Biochemist: This site on ApaG, a Co2+/Mg2+ efflux protein from a Gammaproteobacteria bacterium, mixes small and hydrophobic side chains with exposed backbone and charged arginines. How does a nanobody cover the greasy parts while satisfying the polar ones?

The target is: MEASEFIKIDVTTSYIREQSDPVCGRYVFSYSIKIRNDGDERVRLLRRYWHIRDEIGKIQEVNGDGVVGQKPVILPKQTFEYTSAAIISTETGTMRGNYEMEYLSGEKFIAPVDPFLLAIPHVTH

The starting nanobody is: EVQLVESGGGLVQAGGSLRLSCVASGIDVAIAVLAWYRQPPGNERDWVATIVLSTTNYADSVKGRFTVSRDNAKNTLYLQMNSLEPEDTATYYCWDDLNQIWGQGTLVTVSS

Here is the predicted structure of the unmutated complex.
Amino acid sequence: MEASEFIKIDVTTSYIREQSDPVCGRYVFSYSIKIRNDGDERVRLLRRYWHIRDEIGKIQEVNGDGVVGQKPVILPKQTFEYTSAAIISTETGTMRGNYEMEYLSGEKFIAPVDPFLLAIPHVTH
Amino acid sequence: EVQLVESGGGLVQAGGSLRLSCVASGIDVAIAVLAWYRQPPGNERDWVATIVLSTTNYADSVKGRFTVSRDNAKNTLYLQMNSLEPEDTATYYCWDDLNQIWGQGTLVTVSS
């Protein structure tokens, strides 16, 4: 099995009305990610990549070290959870990406994150 | 064009308190992903705390003693440090995770 098959990623999003300003084209979303290590070896999250596309086709890409200031070590059967924010110019958009992970040996692999929706509540039924 | 400027460091006795400030420009502190790091003398930078929206997280070594907060009107991030110990001696840095930008740092020295 490929190493990424042992990394299970769950995403929950929320629209943050208080920090958004639709008149100025500012839509703020939180996303909470749970990363579970179902494998036998500890892993360390090193980097993240995000591809964010709004409904008019504008793309934002994020490449960064760690997540929310951390490069967490995730032990076998452990879950790491964090929350972060994304800002788009339209009421809806999609987000996808990956994490670069590292075993204790220094061997690296990519754990993909399937595309997920960013949407204000009334545009999703 | 993003700038982060830390202040409030100084010499303090063990058991004392200090509040650090990080004034931001070029970003909106209310929606930024911001963190504090510290670099003890001769060591690597260590993560201290992160704030994003209404969520805060702390390193185990500072839980219960340090509090991160922000003042959106002043576009400023704070670190309230209580019950300081000599091992808290470090240069403290503000970090913008989305833009990958560091501040210049402010030195905290905790004497026994």
């Amino acid at each position: 099995m490929e190493a990424s098959e042992f990394i299970k990623i769950d995403v929950t999003t929320s629209y943050i009305r208080e920090q958004s300003d639709p008149v100025c084209g500012r839509y703020v979303f939180s996303y909470s990610i749970k990363i579970r290590n179902d494998g036998d070896e500890r892993v360390r999250l090193l980097r993240r990549y995000w591809h964010i596309r709004d409904e008019i086709g504008k793309i934002q890409e994020v490449n960064g070290d760690g997540v929310v200031g951390q490069k967490p070590v995730i032990l076998p059967k452990q879950t790491f959870e964090y929350t972060s924010a994304a800002i788009i110019s339209t009421e809806t958009g999609t987000m996808r990406g990956n994490y670069e992970m590292e075993y204790l040996s220094g061997e690296k692999f990519i754990a993909p994150v399937d595309p997920f929706l960013l949407a204000i509540p009334h545009v999703t039924h | 064009e993003v700038q982060l400027v830390e202040s409030g460091g100084g010499l303090v006795q063990a058991g004392g308190s200090l509040r650090l400030s990080c004034v931001a420009s070029g970003i909106d502190v209310a929606i930024a992903v911001l963190a504090w790091y510290r670099q003890p003398p001769g060591n690597e930078r260590d993560w201290v705390a992160t704030i994003v929206l209404s969520t805060t997280n702390y390193a185990d070594s500072v839980k219960g003693r340090f509090t991160v907060s922000r003042d959106n009107a002043k576009n400023t991030l704070y670190l309230q440090m209580n019950s300081l110990e000599p091992e808290d001696t470090a240069t403290y840095y503000c970090w913008d995770d989305l833009n990958q930008i560091w501040g210049q740092g402010t030195l905290v020295t905790v004497s026994s």

Structural biologist: None of these binders has been made or assayed, so structures and outcomes alike are predictions. Numbering is sequential, without an antibody scheme. Initially, binder D28 and D97 form salt bridges with target R26 and R48, respectively. Binder I31, V52 and L53 lie mainly against the target's strands, while Y37, W47 and T50 meet its loop from V68 to Q70.

Biochemist: Should I expect V to A at position 52, with L to V at position 53, to boost binding?

Structural biologist: No, expect a decline. Binder V52 rests against target S84, and L53 against I16, S30 and A85. The shorter replacements only graze the target, suggesting that this CDR2 pair no longer fills the space. The starting sequence remains our template, the best design so far.

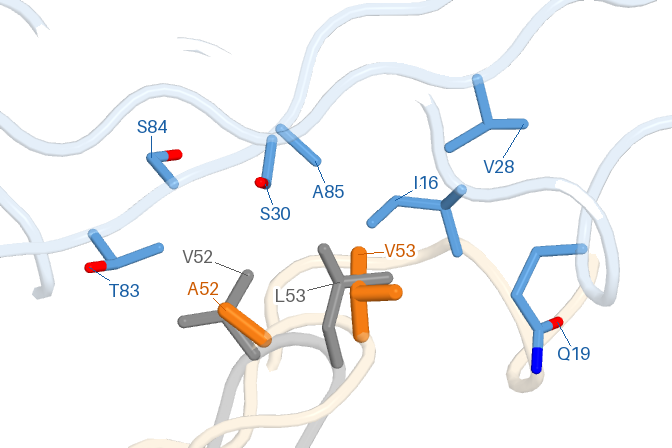
V to A at position 52 and L to V at position 53 near target I16, S84 and A85, with old side chains gray, new ones orange and target residues blue. The close-ups each come from a single predicted structure, whose polar contacts are dashed; the text follows the consensus of the predictions, so the two can differ.

Biochemist: Is I to M at position 31, with V to I at position 52, likely to hurt the interaction?

Structural biologist: Yes, it is predicted to hurt badly. In the template, binder I31 touches target Q19, R26, V28 and I87. Both mutations keep hydrophobic character, yet this design cannot be placed reliably, so contacts cannot explain the loss.

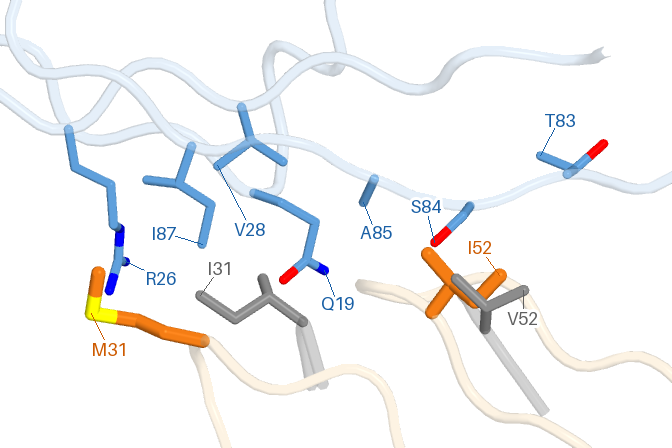
I to M at position 31 and V to I at position 52, with target V28, S84 and I87.

Biochemist: Does L to F at position 53, with Q to R at position 100, disrupt association?

Structural biologist: Yes, predicted association weakens. The phenylalanine keeps leucine's partners and adds target V28, and binder V33 gains target S84. Binder Q100 skims target R48, G64 and D65, whereas arginine skims only G64. The extra packing brings no net benefit, and either mutation could be responsible.

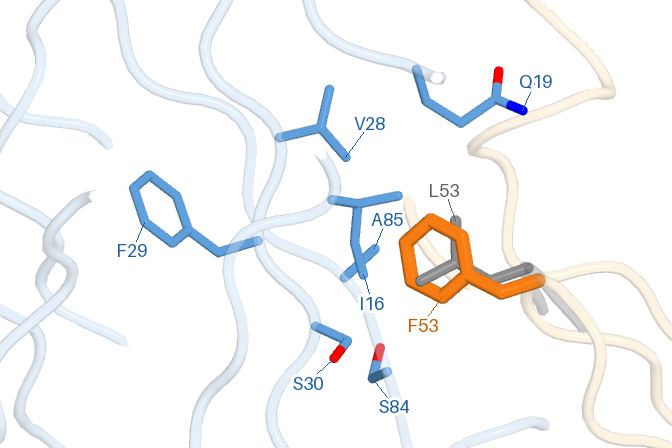
L to F at position 53, with target I16, V28, S30 and A85.

Biochemist: Should D to E at position 97 boost binding?

Structural biologist: No, expect a steep decline. Binder D97 holds target R48 through a salt bridge and a backbone hydrogen bond. Glutamate keeps the charge but yields no dependable binding geometry, which suggests that side-chain length matters here.

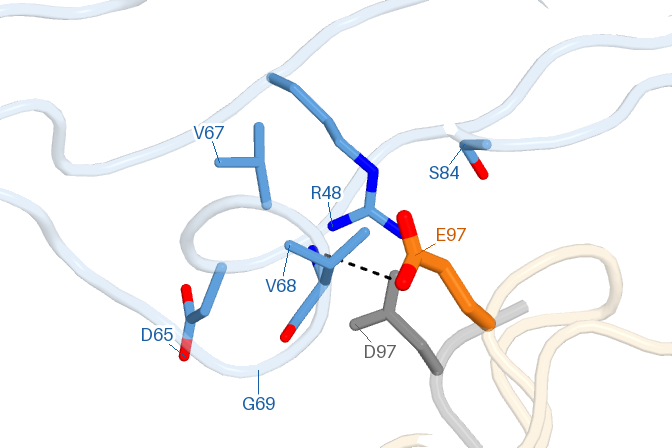
D to E at position 97, with target R48, D65 and V68.

Biochemist: Could you tell me whether I to T at position 31, with L to I at position 98, is likely to hurt?

Structural biologist: No, it is actually predicted to help. Binder T31 stays against target Q19 and V28, gives up I87 and hydrogen-bonds to R26, so a hydroxyl may suit this partly polar spot. Binder I98 brushes target R48 and V62, where leucine has no lasting contact. Their contributions cannot be separated, and both enter the template.

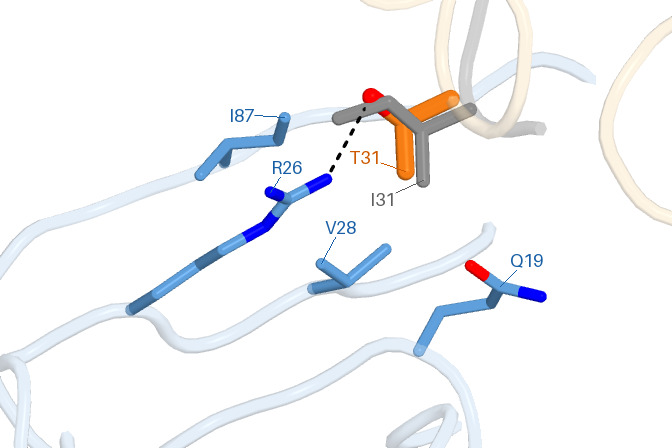
I to T at position 31, with target Q19, R26 and V28.

Biochemist: Does N to R at position 99 disrupt association?

Structural biologist: No, modelled association is essentially unaffected. Neither side chain engages the target consistently, which probably explains the indifference. The template keeps N99.

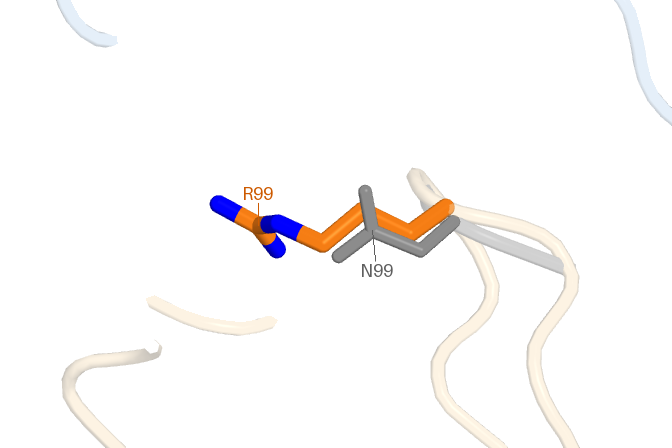
N to R at position 99, with no target residue near enough to draw.

Biochemist: Should I expect a boost from N to Y at position 57?

Structural biologist: Yes, a boost is predicted. The asparagine has no stable partner, but tyrosine reaches target V68 and hydrogen-bonds to the T83 backbone. Its ring and hydroxyl apparently outweigh the losses elsewhere: binder Y37 lets go of target G69, and binder D97 loses a hydrogen bond to the V68 backbone. Y57 joins the template.

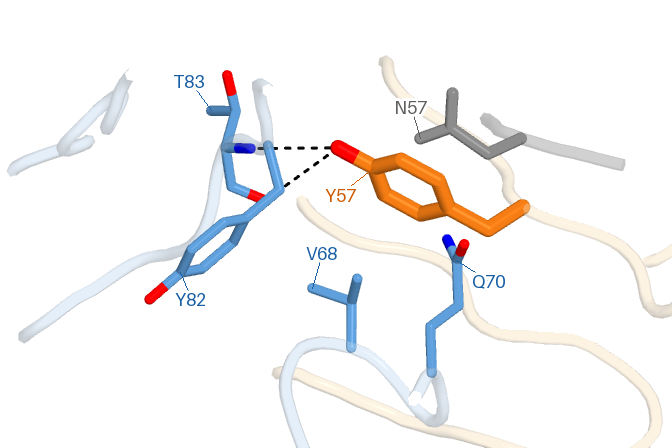
N to Y at position 57, with target V68 and T83.

Biochemist: Is I to M at position 98, with Q to R at position 100, likely to hurt?

Structural biologist: No, the predicted interaction stays about the same. Light contacts become firmer, with binder M98 against target A85 and I87, and R100 hydrogen-bonding to the target's N63 backbone. However, binder D97 loses its backbone hydrogen bond to R48, perhaps cancelling the gains. Neither mutation is kept.

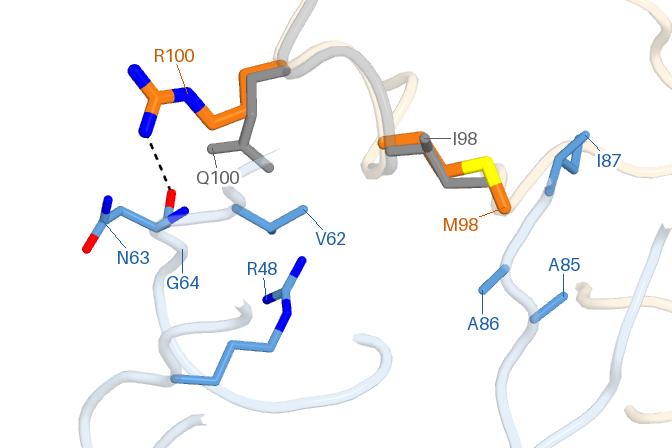
I to M at position 98 and Q to R at position 100, with target N63, A85 and I87.

Biochemist: Does T to N at position 31 disrupt association?

Structural biologist: No, computed association hardly changes. This similarly small, polar residue keeps target V28 and trades Q19 for I87. Binder I98 also gains I87, while D97 loses its backbone hydrogen bond to target R48. The exchange looks even, and T31 stays.

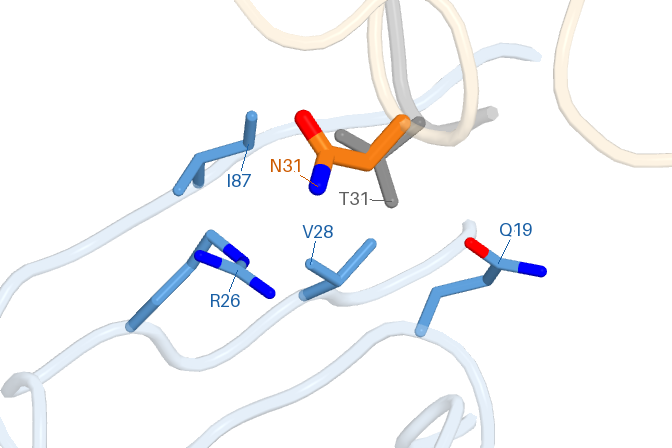
T to N at position 31, with target Q19, V28 and I87.

Biochemist: Should T to V at position 50, with Y to W at position 57, boost binding?

Structural biologist: No, expect a large decline. Valine still touches target V68 but lacks the hydroxyl to bond with its backbone, and tryptophan loses tyrosine's hold on V68 and T83. Binder V33 and Y37 gain contacts with the target loop, apparently too little to compensate. Both hydroxyls vanish together, so their separate worth is unclear.

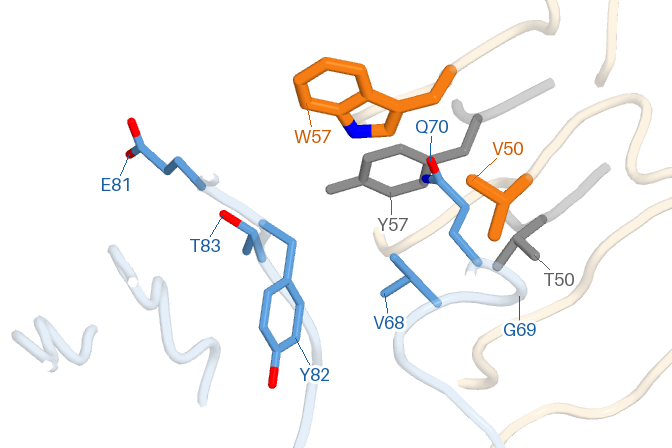
T to V at position 50 and Y to W at position 57, with target V68, G69 and T83.

Biochemist: Would V to L at position 33, with Q to V at position 100, hurt the interaction?

Structural biologist: Yes, a severe loss is predicted. Binder V33 sits against target A85, whereas leucine merely grazes S84, and V100 loses glutamine's light contacts. Binder L53 also leaves target I16, and D97 loses its backbone hydrogen bond to R48, suggesting a wider shift in fit.

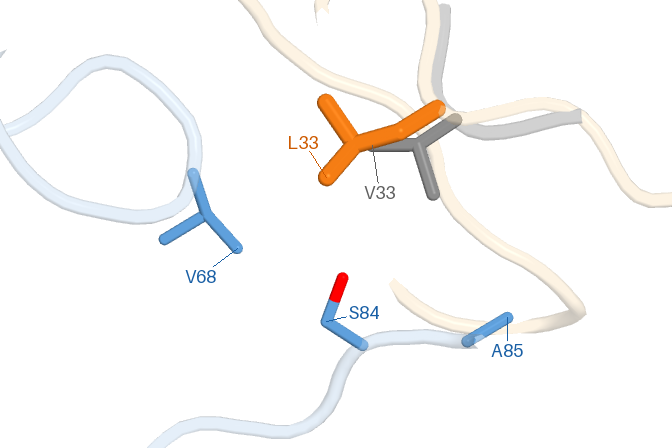
V to L at position 33, with target V68, S84 and A85.

Biochemist: Does V to I at position 52, with D to Q at position 97, disrupt association?

Structural biologist: Yes, predicted association falls sharply, and no trustworthy complex emerges. Neutral glutamine cannot reproduce the salt bridge to target R48, and isoleucine may crowd target S84 and A85, where valine fits. Both explanations are inferences from the template.

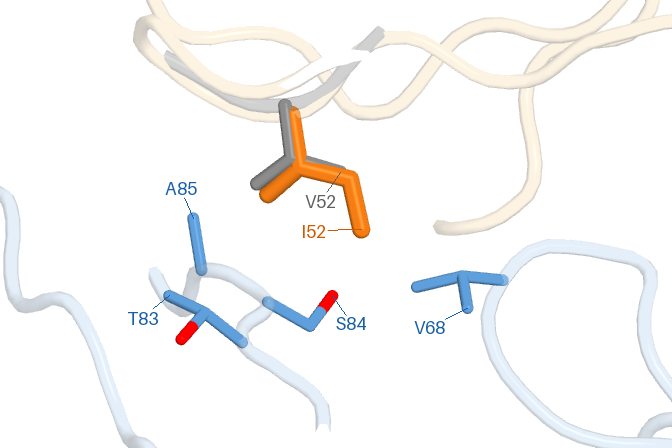
V to I at position 52, laid onto the template's pose, with target S84 and A85.

Biochemist: Should I expect Q to K at position 100 to boost binding?

Structural biologist: No, expect a large drop. Glutamine lightly touches target R48 and V62 through G64. Lysine gains a hydrogen bond to the N63 backbone but brings its positive charge close to R48. Repulsion is plausible, though it would depend on placement, since arginine here is tolerated alongside binder M98.

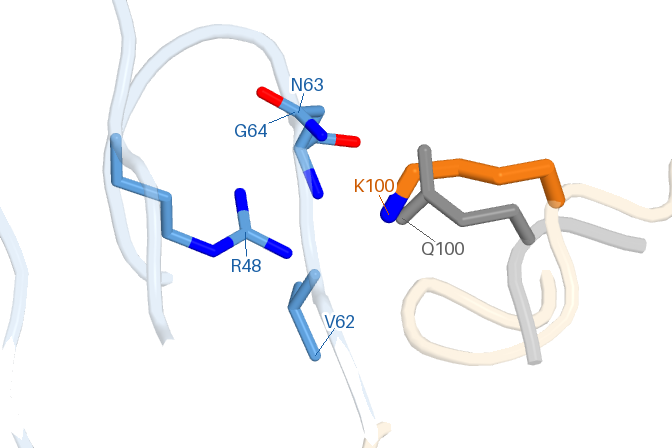
Q to K at position 100, with target R48 and N63.

Biochemist: Is V to W at position 52, with L to M at position 53, likely to hurt?

Structural biologist: Yes, modelled binding suffers greatly. Tryptophan keeps target A85 and reaches S30 and T83 but leaves S84. Methionine keeps I16 but exchanges S30 and A85 for Q19. The big ring may displace its neighbour. Binder I98 gains target I87, while D97 loses its backbone hydrogen bond to R48.

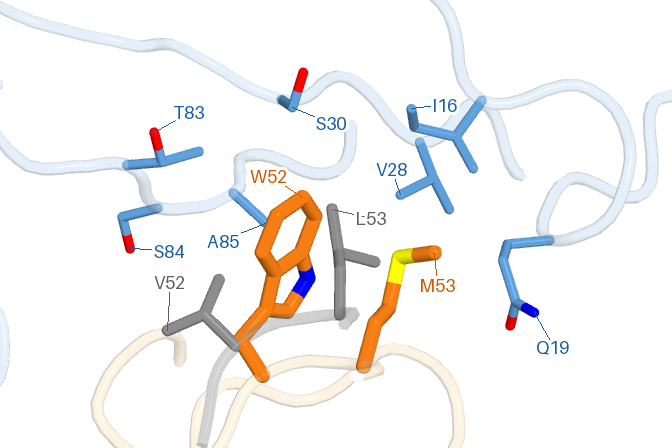
V to W at position 52 and L to M at position 53, with target I16, S30, T83 and A85.

Biochemist: Does L to Y at position 53, with D to F at position 97, disrupt association?

Structural biologist: Yes, major disruption is predicted. Phenylalanine removes the charge that pairs with target R48, and tyrosine adds bulk where leucine meets target I16, S30 and A85. With no reliable placement of the binder, the cause stays uncertain.

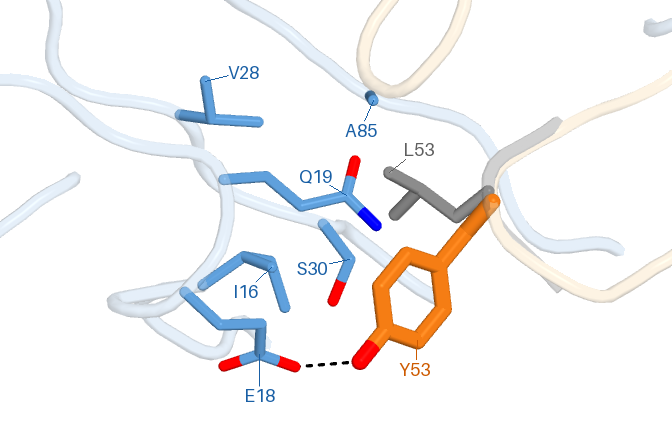
L to Y at position 53, with target I16, S30 and A85.

Biochemist: Should I expect D to I at position 28, with A to G at position 30, to boost binding?

Structural biologist: Yes, a gain is predicted. Binder I28 replaces the salt bridge to target R26 with packing, possibly along the arginine's hydrocarbon stretch. Position 30 only brushes target Q19 either way, though glycine might let CDR1 adjust. Neither mutation can take sole credit, and both enter the template.

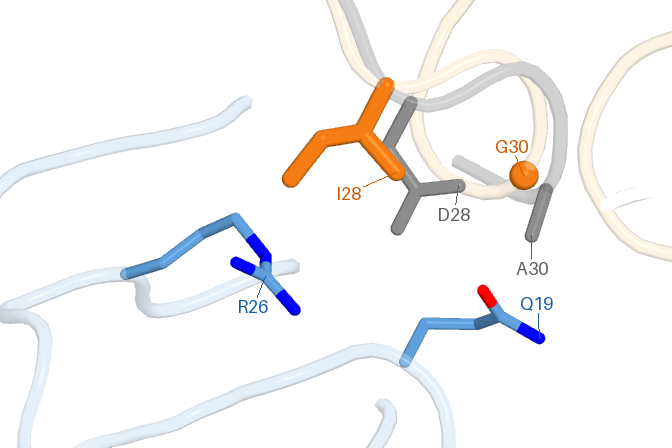
D to I at position 28 and A to G at position 30, with target Q19 and R26.

Biochemist: Which design is best overall?

Structural biologist: That one, carrying I28, G30, T31, Y57 and I98. It is predicted to bind far better than the start, with a confidently modelled interface.

Its sequence is: EVQLVESGGGLVQAGGSLRLSCVASGIIVGTAVLAWYRQPPGNERDWVATIVLSTTYYADSVKGRFTVSRDNAKNTLYLQMNSLEPEDTATYYCWDDINQIWGQGTLVTVSS

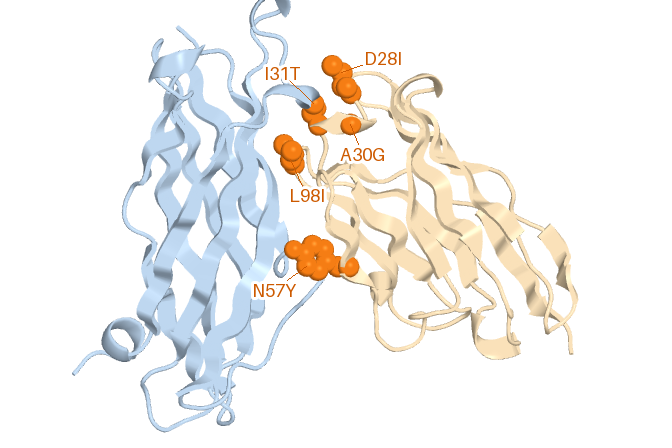
The whole final complex, with the target pale blue, the binder pale orange and side chains that differ from the start as orange spheres.

Biochemist: What does this target want from a binder?

Structural biologist: The predictions favor moderately sized aliphatic residues, binder V33, V52 and L53, around target A85, with I98 against target I87. They favor hydroxyl-bearing T50 and Y57, which cover target V68 and bond to backbone, and aspartate at 97 for target R48. Binder W47, never varied, lies against target G69 and Q70. In CDR1, a small polar residue suits position 31, and I28, introduced with G30, suits target R26.

They argue against replacing binder D97, even with glutamate, or putting lysine at 100. On the less direct evidence of paired mutations, they also discourage resizing positions 33, 52 and 53, or removing the hydroxyls at 50 and 57.